# Tuning a helical minibinder against TsaE

The target was bacterial TsaE, a tRNA threonylcarbamoyladenosine biosynthesis protein: MSRKRSENPSPQQGEGEIAVGTVWHTQSPEETEAIGVWLAGQLQPDTLILVSGALGVGKTTLIRGLCRALGINEPIRSPTFTLVNEYTIRRPPTLAGLPLFHLDLYRIETAEQLRTLGLEELLERGGITVIEWGELLPALGFDYTPRHLWRITLQLQPDESRLIELVSG

The starting design was an 87-residue minibinder: GLTIRKQLEQIYDEARAELPEAAHERLDRIQEEFKQKMVNLLVRLLELEKGDPGDEEVQRRIAEVERRMAALLGQMRARIAALKAAQ

Folding the sequences together gives this model.
């Protein structure tokens, strides 16, 4: 099972700041969504995805592409107020029937709030968990070691393109 | 008291109610910019709070970050005022 050996993303594009990651540059929402579709093809059960980024307009687009590829037909909306949205994955066969949890930690202030939310229990269900504002998770000191961890960073560039970086591990 | 994150959300909610639909995409971009600025400062604050609470340098840096977080309120209001004036 290959991780970052894709013939499309290349380490030689990311000098210095991308030692082991996969990097994309996108010029449109359609391209950003396509990255989400590609990422879904790399997923394994029990994967935690922490999404962070500068200025918005890319995170939800990426997540929609990922969810669409997993056969999630419901509208994908940021769970800003609900904190957690749950979906059922329909494809591929290796993931079918597992949950996808979509979280937004912007309003979380303490590790105790994460425990009250039941985050560890959600993670133990063995599905896919996607967390917006995911940089807050380690900063809050939440002690959990997932089987597969992805950190995805989106950065708006001066020309309005997006730099999208994936670091696994 | 009301947290600064909740105050940023209140500023956004009030502006959204006042602005025409045509301005909502630009207002949403302003909100996302300030949410990102706030989260960057909050991450720094949480890391500083892991330090020794009796350390005066740690406390000075915490106070500086908190001042910068509070300043975001005025900065967001100014950006929204500029958006309203452009309508």
């Amino acid at each position: 099972m290959s991780r970052k050996r894709s013939e499309n993303p290349s380490p030689q594009q990311g000098e210095g700041e991308i030692a082991v990651g996969t990097v994309w540059h996108t010029q449109s929402p359609e391209e950003t969504e396509a990255i989400g579709v590609w990422l879904a093809g790399q997923l394994q059960p029990d994967t935690l995805i922490l999404v962070s980024g500068a200025l918005g307009v890319g995170k939800t687009t990426l997540i929609r592409g990922l969810c669409r590829a997993l056969g999630i037909n419901e509208p994908i909306r940021s769970p800003t107020f609900t904190l957690v949205n749950e979906y059922t994955i329909r494809r591929p066969p290796t993931l079918a029937g597992l949950p996808l949890f979509h979280l937004d930690l912007y309003r979380i202030e303490t590790a105790e709030q994460l425990r009250t939310l039941g985050l560890e229990e959600l993670l133990e269900r063995g599905g896919i968990t996607v967390i917006e504002w995911g940089e807050l998770l380690p900063a809050l000191g939440f002690d959990y070691t997932p089987r597969h961890l992805w950190r995805i960073t989106l950065q708006l560039q001066p020309d309005e393109s997006r730099l999208i970086e994936l670091v696994s591990g | 008291g009301l947290t600064i994150r909740k105050q940023l959300e209140q500023i956004y909610d009030e502006a959204r109610a006042e602005l025409p639909e045509a301005a909502h995409e630009r207002l949403d971009r302003i909100q996302e910019e300030f949410k990102q600025k706030m989260v960057n400062l909050l991450v720094r604050l949480l890391e500083l709070e892991k330090g020794d609470p009796g350390d005066e340098e740690v406390q000075r840096r915490i106070a500086e970050v908190e001042r910068r977080m509070a300043a975001l309120l005025g900065q967001m209001r100014a950006r929204i005022a500029a958006l309203k004036a452009a309508q």

The binder's second helix lay along the site. Its Glu32 and Gln36 met the target's Gly53, Ala54 and Gly56, its Lys35 and Val39 rested on the target's aromatic Tyr106 and Trp133, and its Leu42, Val43 and Leu46 covered a helical target patch spanning Glu135 to Leu140. From the first helix, Arg5 and Glu9 reached the target loop carrying Tyr106 and Arg107.

All structures and binding outcomes here were computed, with no affinity measurements behind them. Each variant was made from the best design so far, the incumbent, and compared with it. Replacements always refer to the binder.

## The Leu136 patch and the aromatic pair

Variant 1 was L42F+E49Q+A70V. Binder Leu42 had rested on target Leu136, while Glu49 and the third helix's Ala70 had no lasting target contact. The variant was predicted to bind better and became the incumbent. Phe42 kept the Leu136 contact and also reached target Glu109, whereas Gln49 and Val70 stayed off the interface. The larger ring plausibly covered more surface, although its contribution was not isolated.

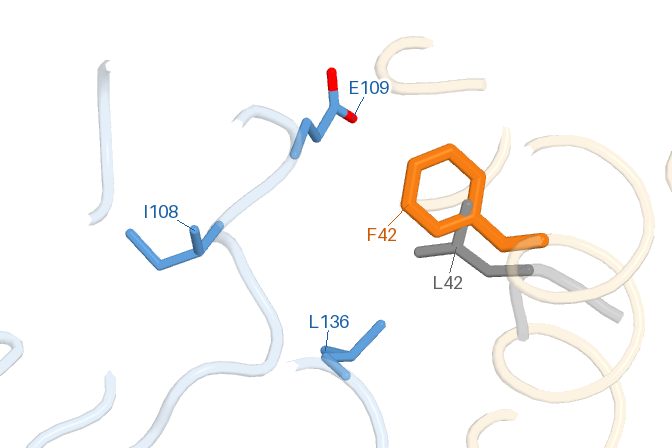
L42F beside target Ile108, Glu109 and Leu136, with the old side chain gray, the new one orange and target residues blue. In every panel, a dashed line is a polar contact in that particular model; the text follows the consensus of the predictions, so the two can differ.

Variant 2, R5M+K35I+F42M, changed three interface residues. Arg5 had hydrogen-bonded to the backbone of target Tyr106 and formed a salt bridge with Glu109. Lys35 had lain against target Tyr106 and Trp133, and Phe42 against Glu109 and Leu136. Predicted binding was far worse, and the binder could not be placed reliably. Losing two positive side chains and a ring may all have mattered.

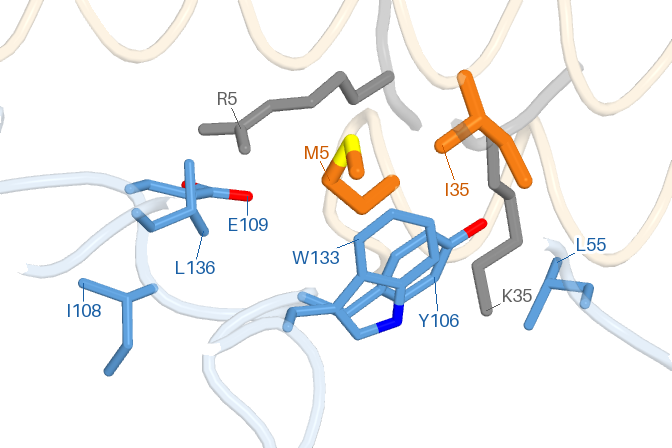
R5M and K35I near target Tyr106, Glu109 and Trp133.

## The Gly53 segment and the Tyr106 loop

In variant 3, L8F+E32L, the outgoing Leu8 had only grazed target Tyr106, and Glu32 had sat against target Gly56. This design was predicted to bind far worse, with no dependable bound arrangement. Leucine cannot accept hydrogen bonds as glutamate can, which might matter beside a glycine's exposed backbone, but crowding by Phe8 was also possible.

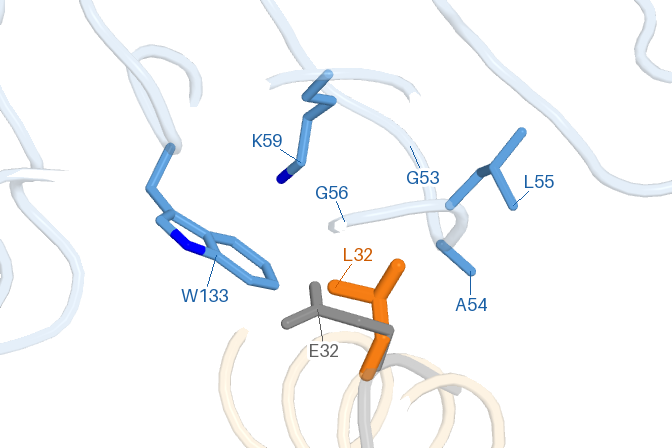
E32L overlaid on the incumbent's pose, near target Ala54, Gly56 and Lys59.

Variant 4 carried E9V+K50Y. Glu9 had touched target Tyr106 and formed a salt bridge with Arg107, while Lys50 had brushed target Ala139. The prediction was for far worse binding, and the complex was too uncertain to read. Valine cannot pair with arginine's charge, a likely cost, though Tyr50 may have contributed.

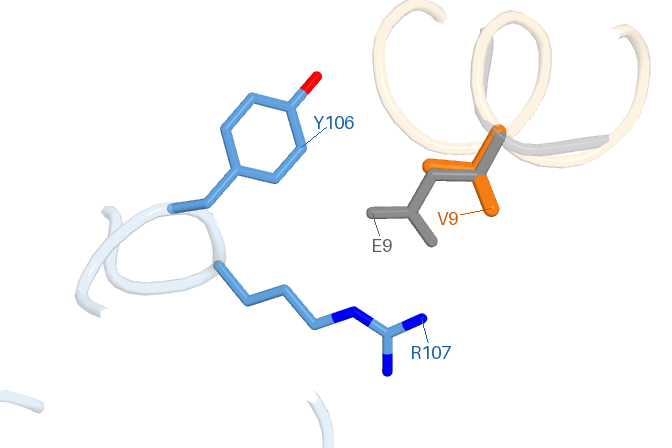
E9V superimposed on the incumbent's pose, with target Tyr106 and Arg107.

Variant 5, R5P+K50R, replaced the arginine that held target Tyr106 and Glu109, along with the lysine near target Ala139. It was predicted to bind far worse and had no reliable placement. Proline seemed the likelier cause, since it offers no charge and tends to disrupt helices, whereas arginine preserves lysine's charge.

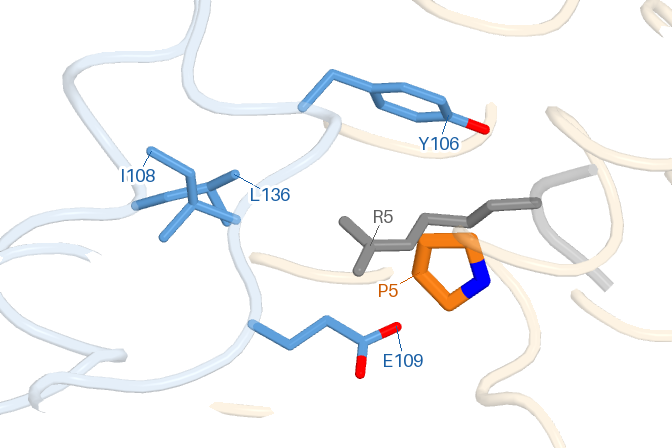
R5P beside target Tyr106, Ile108 and Glu109.

Variant 6 combined E25Y+E32R+L46M. Glu25 had no regular partner, Glu32 had met target Gly56, and Leu46 had covered target Ala139 and Leu140. Binding was predicted to be far worse, leaving no trustworthy contacts to inspect. Both variants lacking Glu32 had now fared badly, suggesting that an acid suited this spot, but neither changed it alone.

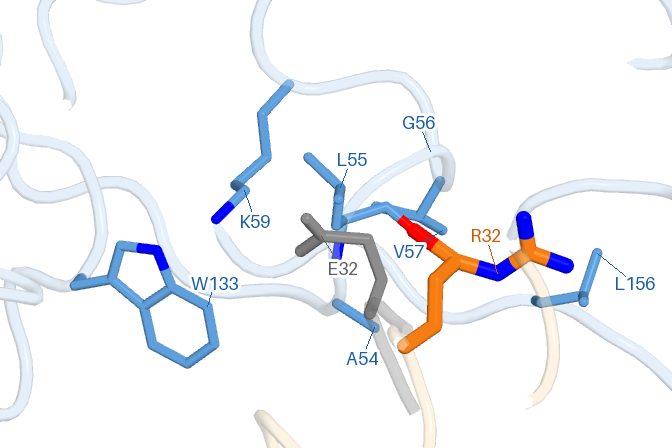
E32R among target Gly56, Val57, Lys59 and Leu156.

Variant 7 was L2D+Q36M. Leu2 had touched target Glu109 and hydrogen-bonded to it through the binder backbone. Gln36 had nestled against target Gly53, Ala54 and Trp133, with hydrogen bonds to the Gly53 backbone and to Glu135. The pair was predicted to bind worse. Met36 kept the packing and added target Ser52 but made neither hydrogen bond, and Asp2 lost hold of Glu109, perhaps through charge repulsion. Filling the space apparently did not make up for the lost polar contacts.

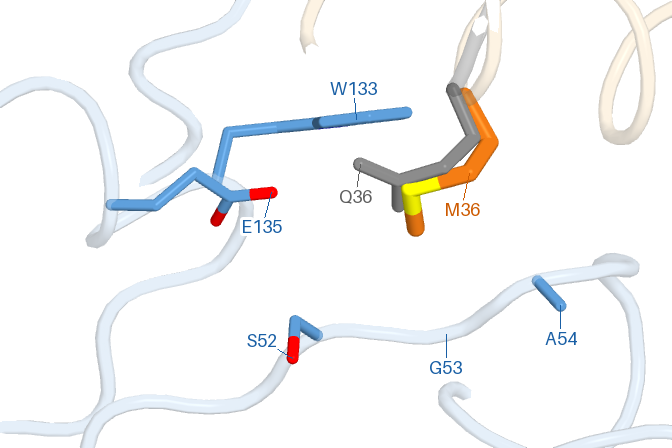
Q36M with target Ser52, Gly53, Ala54, Trp133 and Glu135.

## The Glu109 contact and the binder's periphery

Variant 8, R5K+Q31N, exchanged the arginine engaging target Tyr106 and Glu109 and shortened a glutamine with no steady target partner. It was predicted to bind better, and both replacements were carried forward. Lys5 preserved the backbone hydrogen bond and the salt bridge while also packing against Glu109. Asn31 stayed off the interface, and binder Gln36 lost its bond to target Gly53. These mixed changes did not clearly explain the gain.

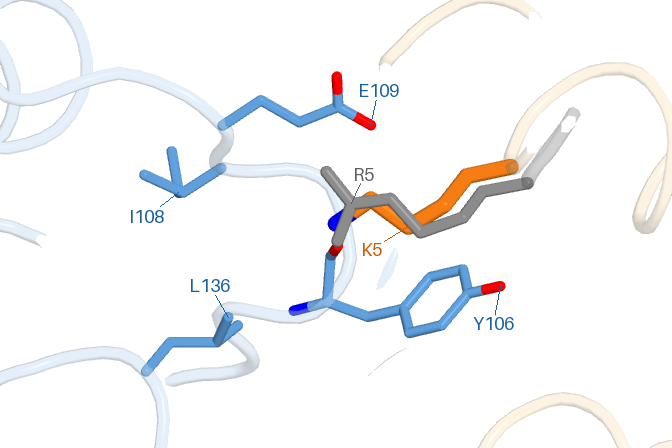
R5K beside target Tyr106, Ile108 and Glu109.

In variant 9, I4V+K5R, Ile4 had made no lasting target contact, while Lys5 had held target Tyr106 and Glu109. Predicted binding was about the same, so the incumbent stayed. Arg5 made the same hydrogen bond and salt bridge, Val4 found no partner, and binder Glu47 lost a contact with target Ala139. Either positive residue seemed to serve at position 5, which cautioned against crediting lysine for the preceding gain.

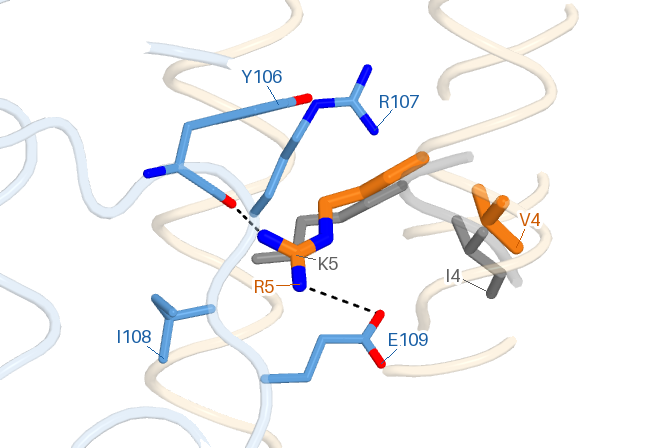
K5R and I4V with target Tyr106, Arg107, Ile108 and Glu109.

Variant 10, R26Q+L73I, altered residues in the second and third helices, neither in steady contact with TsaE. It was predicted to bind about as well as the incumbent and was not kept. The new side chains also stayed clear of the target, probably explaining the small effect, although binder Glu47 again left target Ala139.

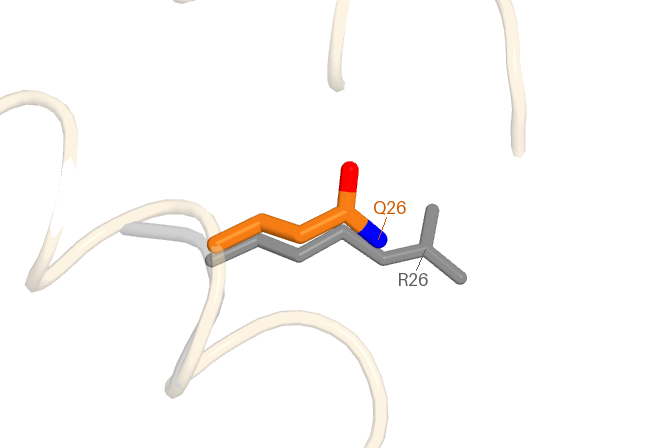
R26Q, with no target residue near enough to be drawn.

Variant 11, H24Y+R26Q+M38H, likewise replaced residues without persistent target contacts. Here predicted binding was far worse, and no convincing complex emerged. The contacts offered no explanation. Because R26Q had been tolerated in variant 10, suspicion fell on the other replacements or the combination, perhaps acting through the binder's own fold.

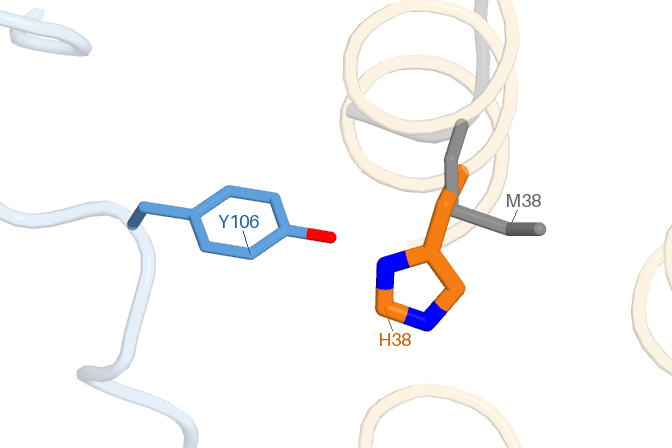
M38H near target Tyr106.

## The second helix across Tyr106, Trp133 and Leu136

Variant 12 was K35Y+F42L+K50I. In the incumbent, Lys35 lay on target Tyr106 and Trp133, Phe42 met target Glu109 and Leu136, and Lys50 hydrogen-bonded to the backbone of target Pro138. The variant was predicted to bind far worse, and its position on TsaE was uncertain. Leu42 had served in the starting design, so a bulky ring at 35 or the loss of a hydrogen-bond donor at 50 seemed more suspect.

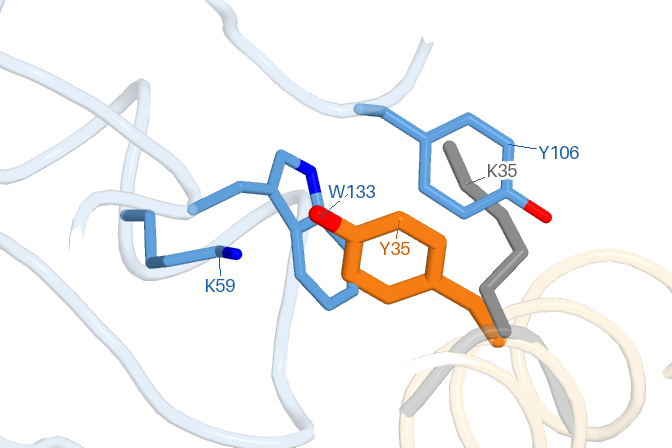
K35Y laid over the incumbent's pose, with target Lys59, Tyr106 and Trp133.

Variant 13, E33R+K35M, replaced a glutamate that skimmed target Ala54 and the lysine on the aromatic pair. It too was predicted to bind far worse. Met35 still touched both rings and Arg33 grazed target Leu55, but contacts shifted elsewhere. Binder Val43, Glu47 and Lys50 lost contacts with the helical patch. Binder Asp13 gained a salt bridge to target Arg107 and Lys6 reached target Glu109, while binder Glu9 came unfavorably close to that same acid. Nonpolar packing at 35 may not have sufficed to seat the helix, though Arg33 could also have disturbed it.

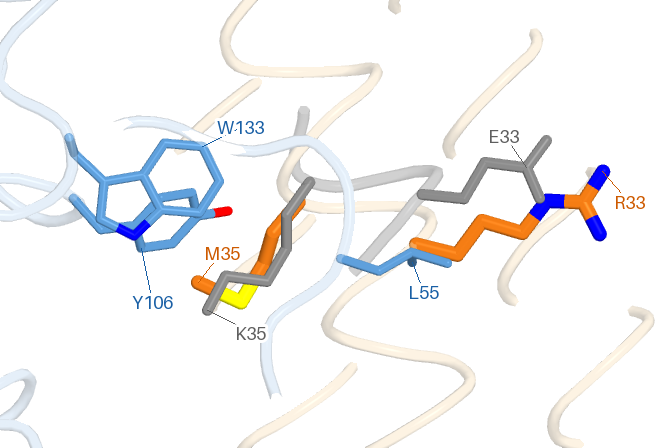
K35M and E33R near target Leu55, Tyr106 and Trp133.

Variant 14, K35E+K50I, removed the lysine on target Tyr106 and Trp133 and the one bonded to target Pro138. Far worse binding was predicted, without a credible docked structure. Isoleucine, tyrosine, methionine and glutamate at 35 had all accompanied large losses, suggesting a need for lysine's long chain and positive tip, although each came with other replacements.

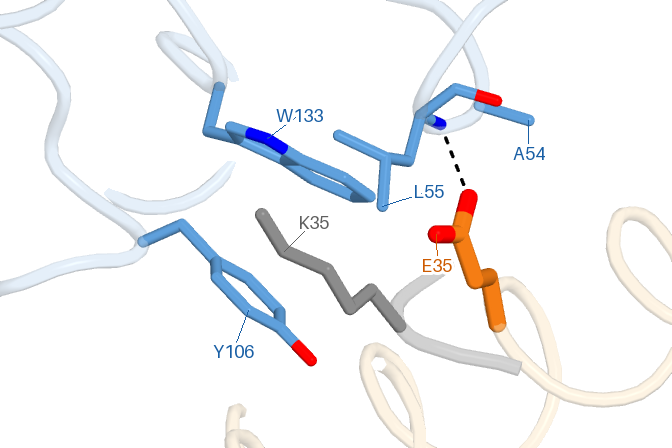
K35E beside target Ala54, Leu55, Tyr106 and Trp133.

In variant 15, L8I+F42H+V43R, Leu8 had lightly touched target Tyr106, while Phe42 and Val43 had shared target Leu136, with Phe42 also reaching Glu109. This combination was predicted to bind far worse, and its contacts could not be assigned with confidence. A polar ring and a charged side chain were probably poor partners for an oily leucine.

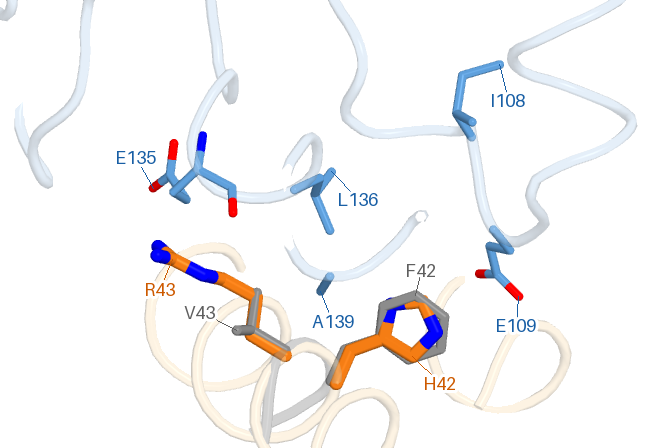
F42H and V43R overlaid on the incumbent's pose, near target Glu109, Glu135, Leu136 and Ala139.

Variant 16 paired K5R+M38H. Lys5 had bonded to the backbone of target Tyr106 and paired with Glu109, while Met38 had no steady target contact. The variant was predicted to bind better and became the incumbent. Arg5 kept the salt bridge and lay against target Tyr106 and Arg107, though it lost the hydrogen bond and approached Arg107's like charge. His38 just reached Tyr106. Binder Gln36 regained its hydrogen bond and packing with target Gly53, and binder Val43 moved from target Leu136 to Ala139, which binder Glu47 left.

Since K5R had brought no gain in variant 9, His38 may have helped by subtly reseating the helix. Its acceptance here also made H24Y the stronger suspect in variant 11.

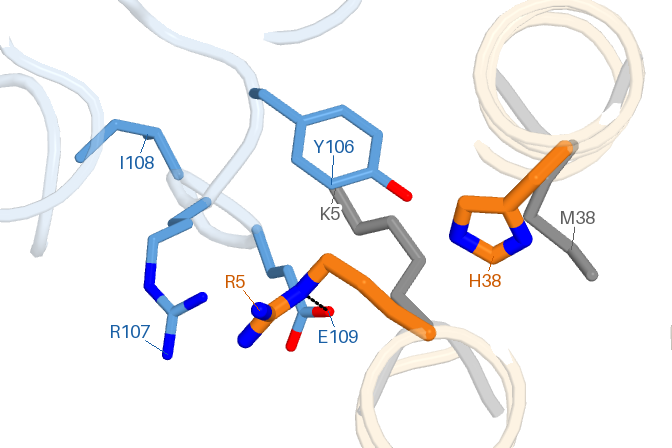
K5R and M38H with target Tyr106, Arg107, Ile108 and Glu109.

## The whole interface

The best design overall was variant 16: GLTIRKQLEQIYDEARAELPEAAHERLDRINEEFKQKHVNLFVRLLELQKGDPGDEEVQRRIAEVERRMVALLGQMRARIAALKAAQ

It carried Q31N+M38H+L42F+E49Q+A70V, with position 5 back at arginine. It was predicted to bind far better than the start, through a confidently modelled interface. That interface also included binder Arg29, which touched target Leu156 and formed a salt bridge with Glu160, close to the like charge of Arg162.

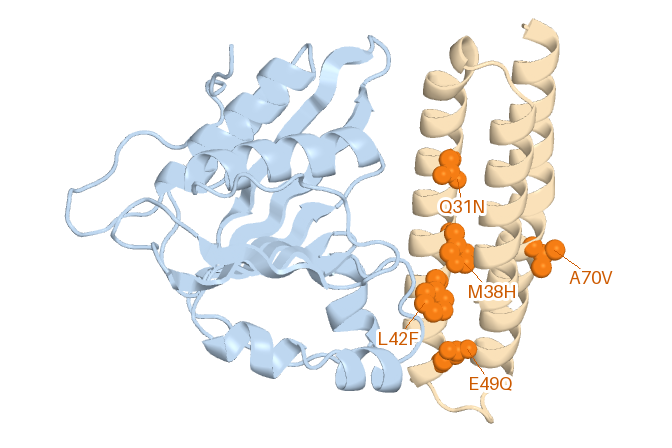
The final complex, with the target pale blue, the binder pale orange and side chains that differ from the start as orange spheres.

The predictions favored a binder helix with nonpolar side chains at 39, 42, 43 and 46 over the target's Trp133 to Leu140 surface, including phenylalanine at 42. Around these, they favored glutamate at 32 beside target Gly56, lysine at 35 across the aromatic pair, glutamine at 36 bonding to the target's Gly53, Ala54 and Glu135, and probably lysine at 50 near target Pro138. On the first helix, they favored complementary charges: arginine or lysine at 5 for target Glu109, and glutamate at 9 for target Arg107.

They disfavored proline in the first helix, polar or charged groups over target Leu136, and removing or reversing the charges at binder positions 5, 9, 32 and 35. Because every variant combined replacements, each of these preferences remained an inference.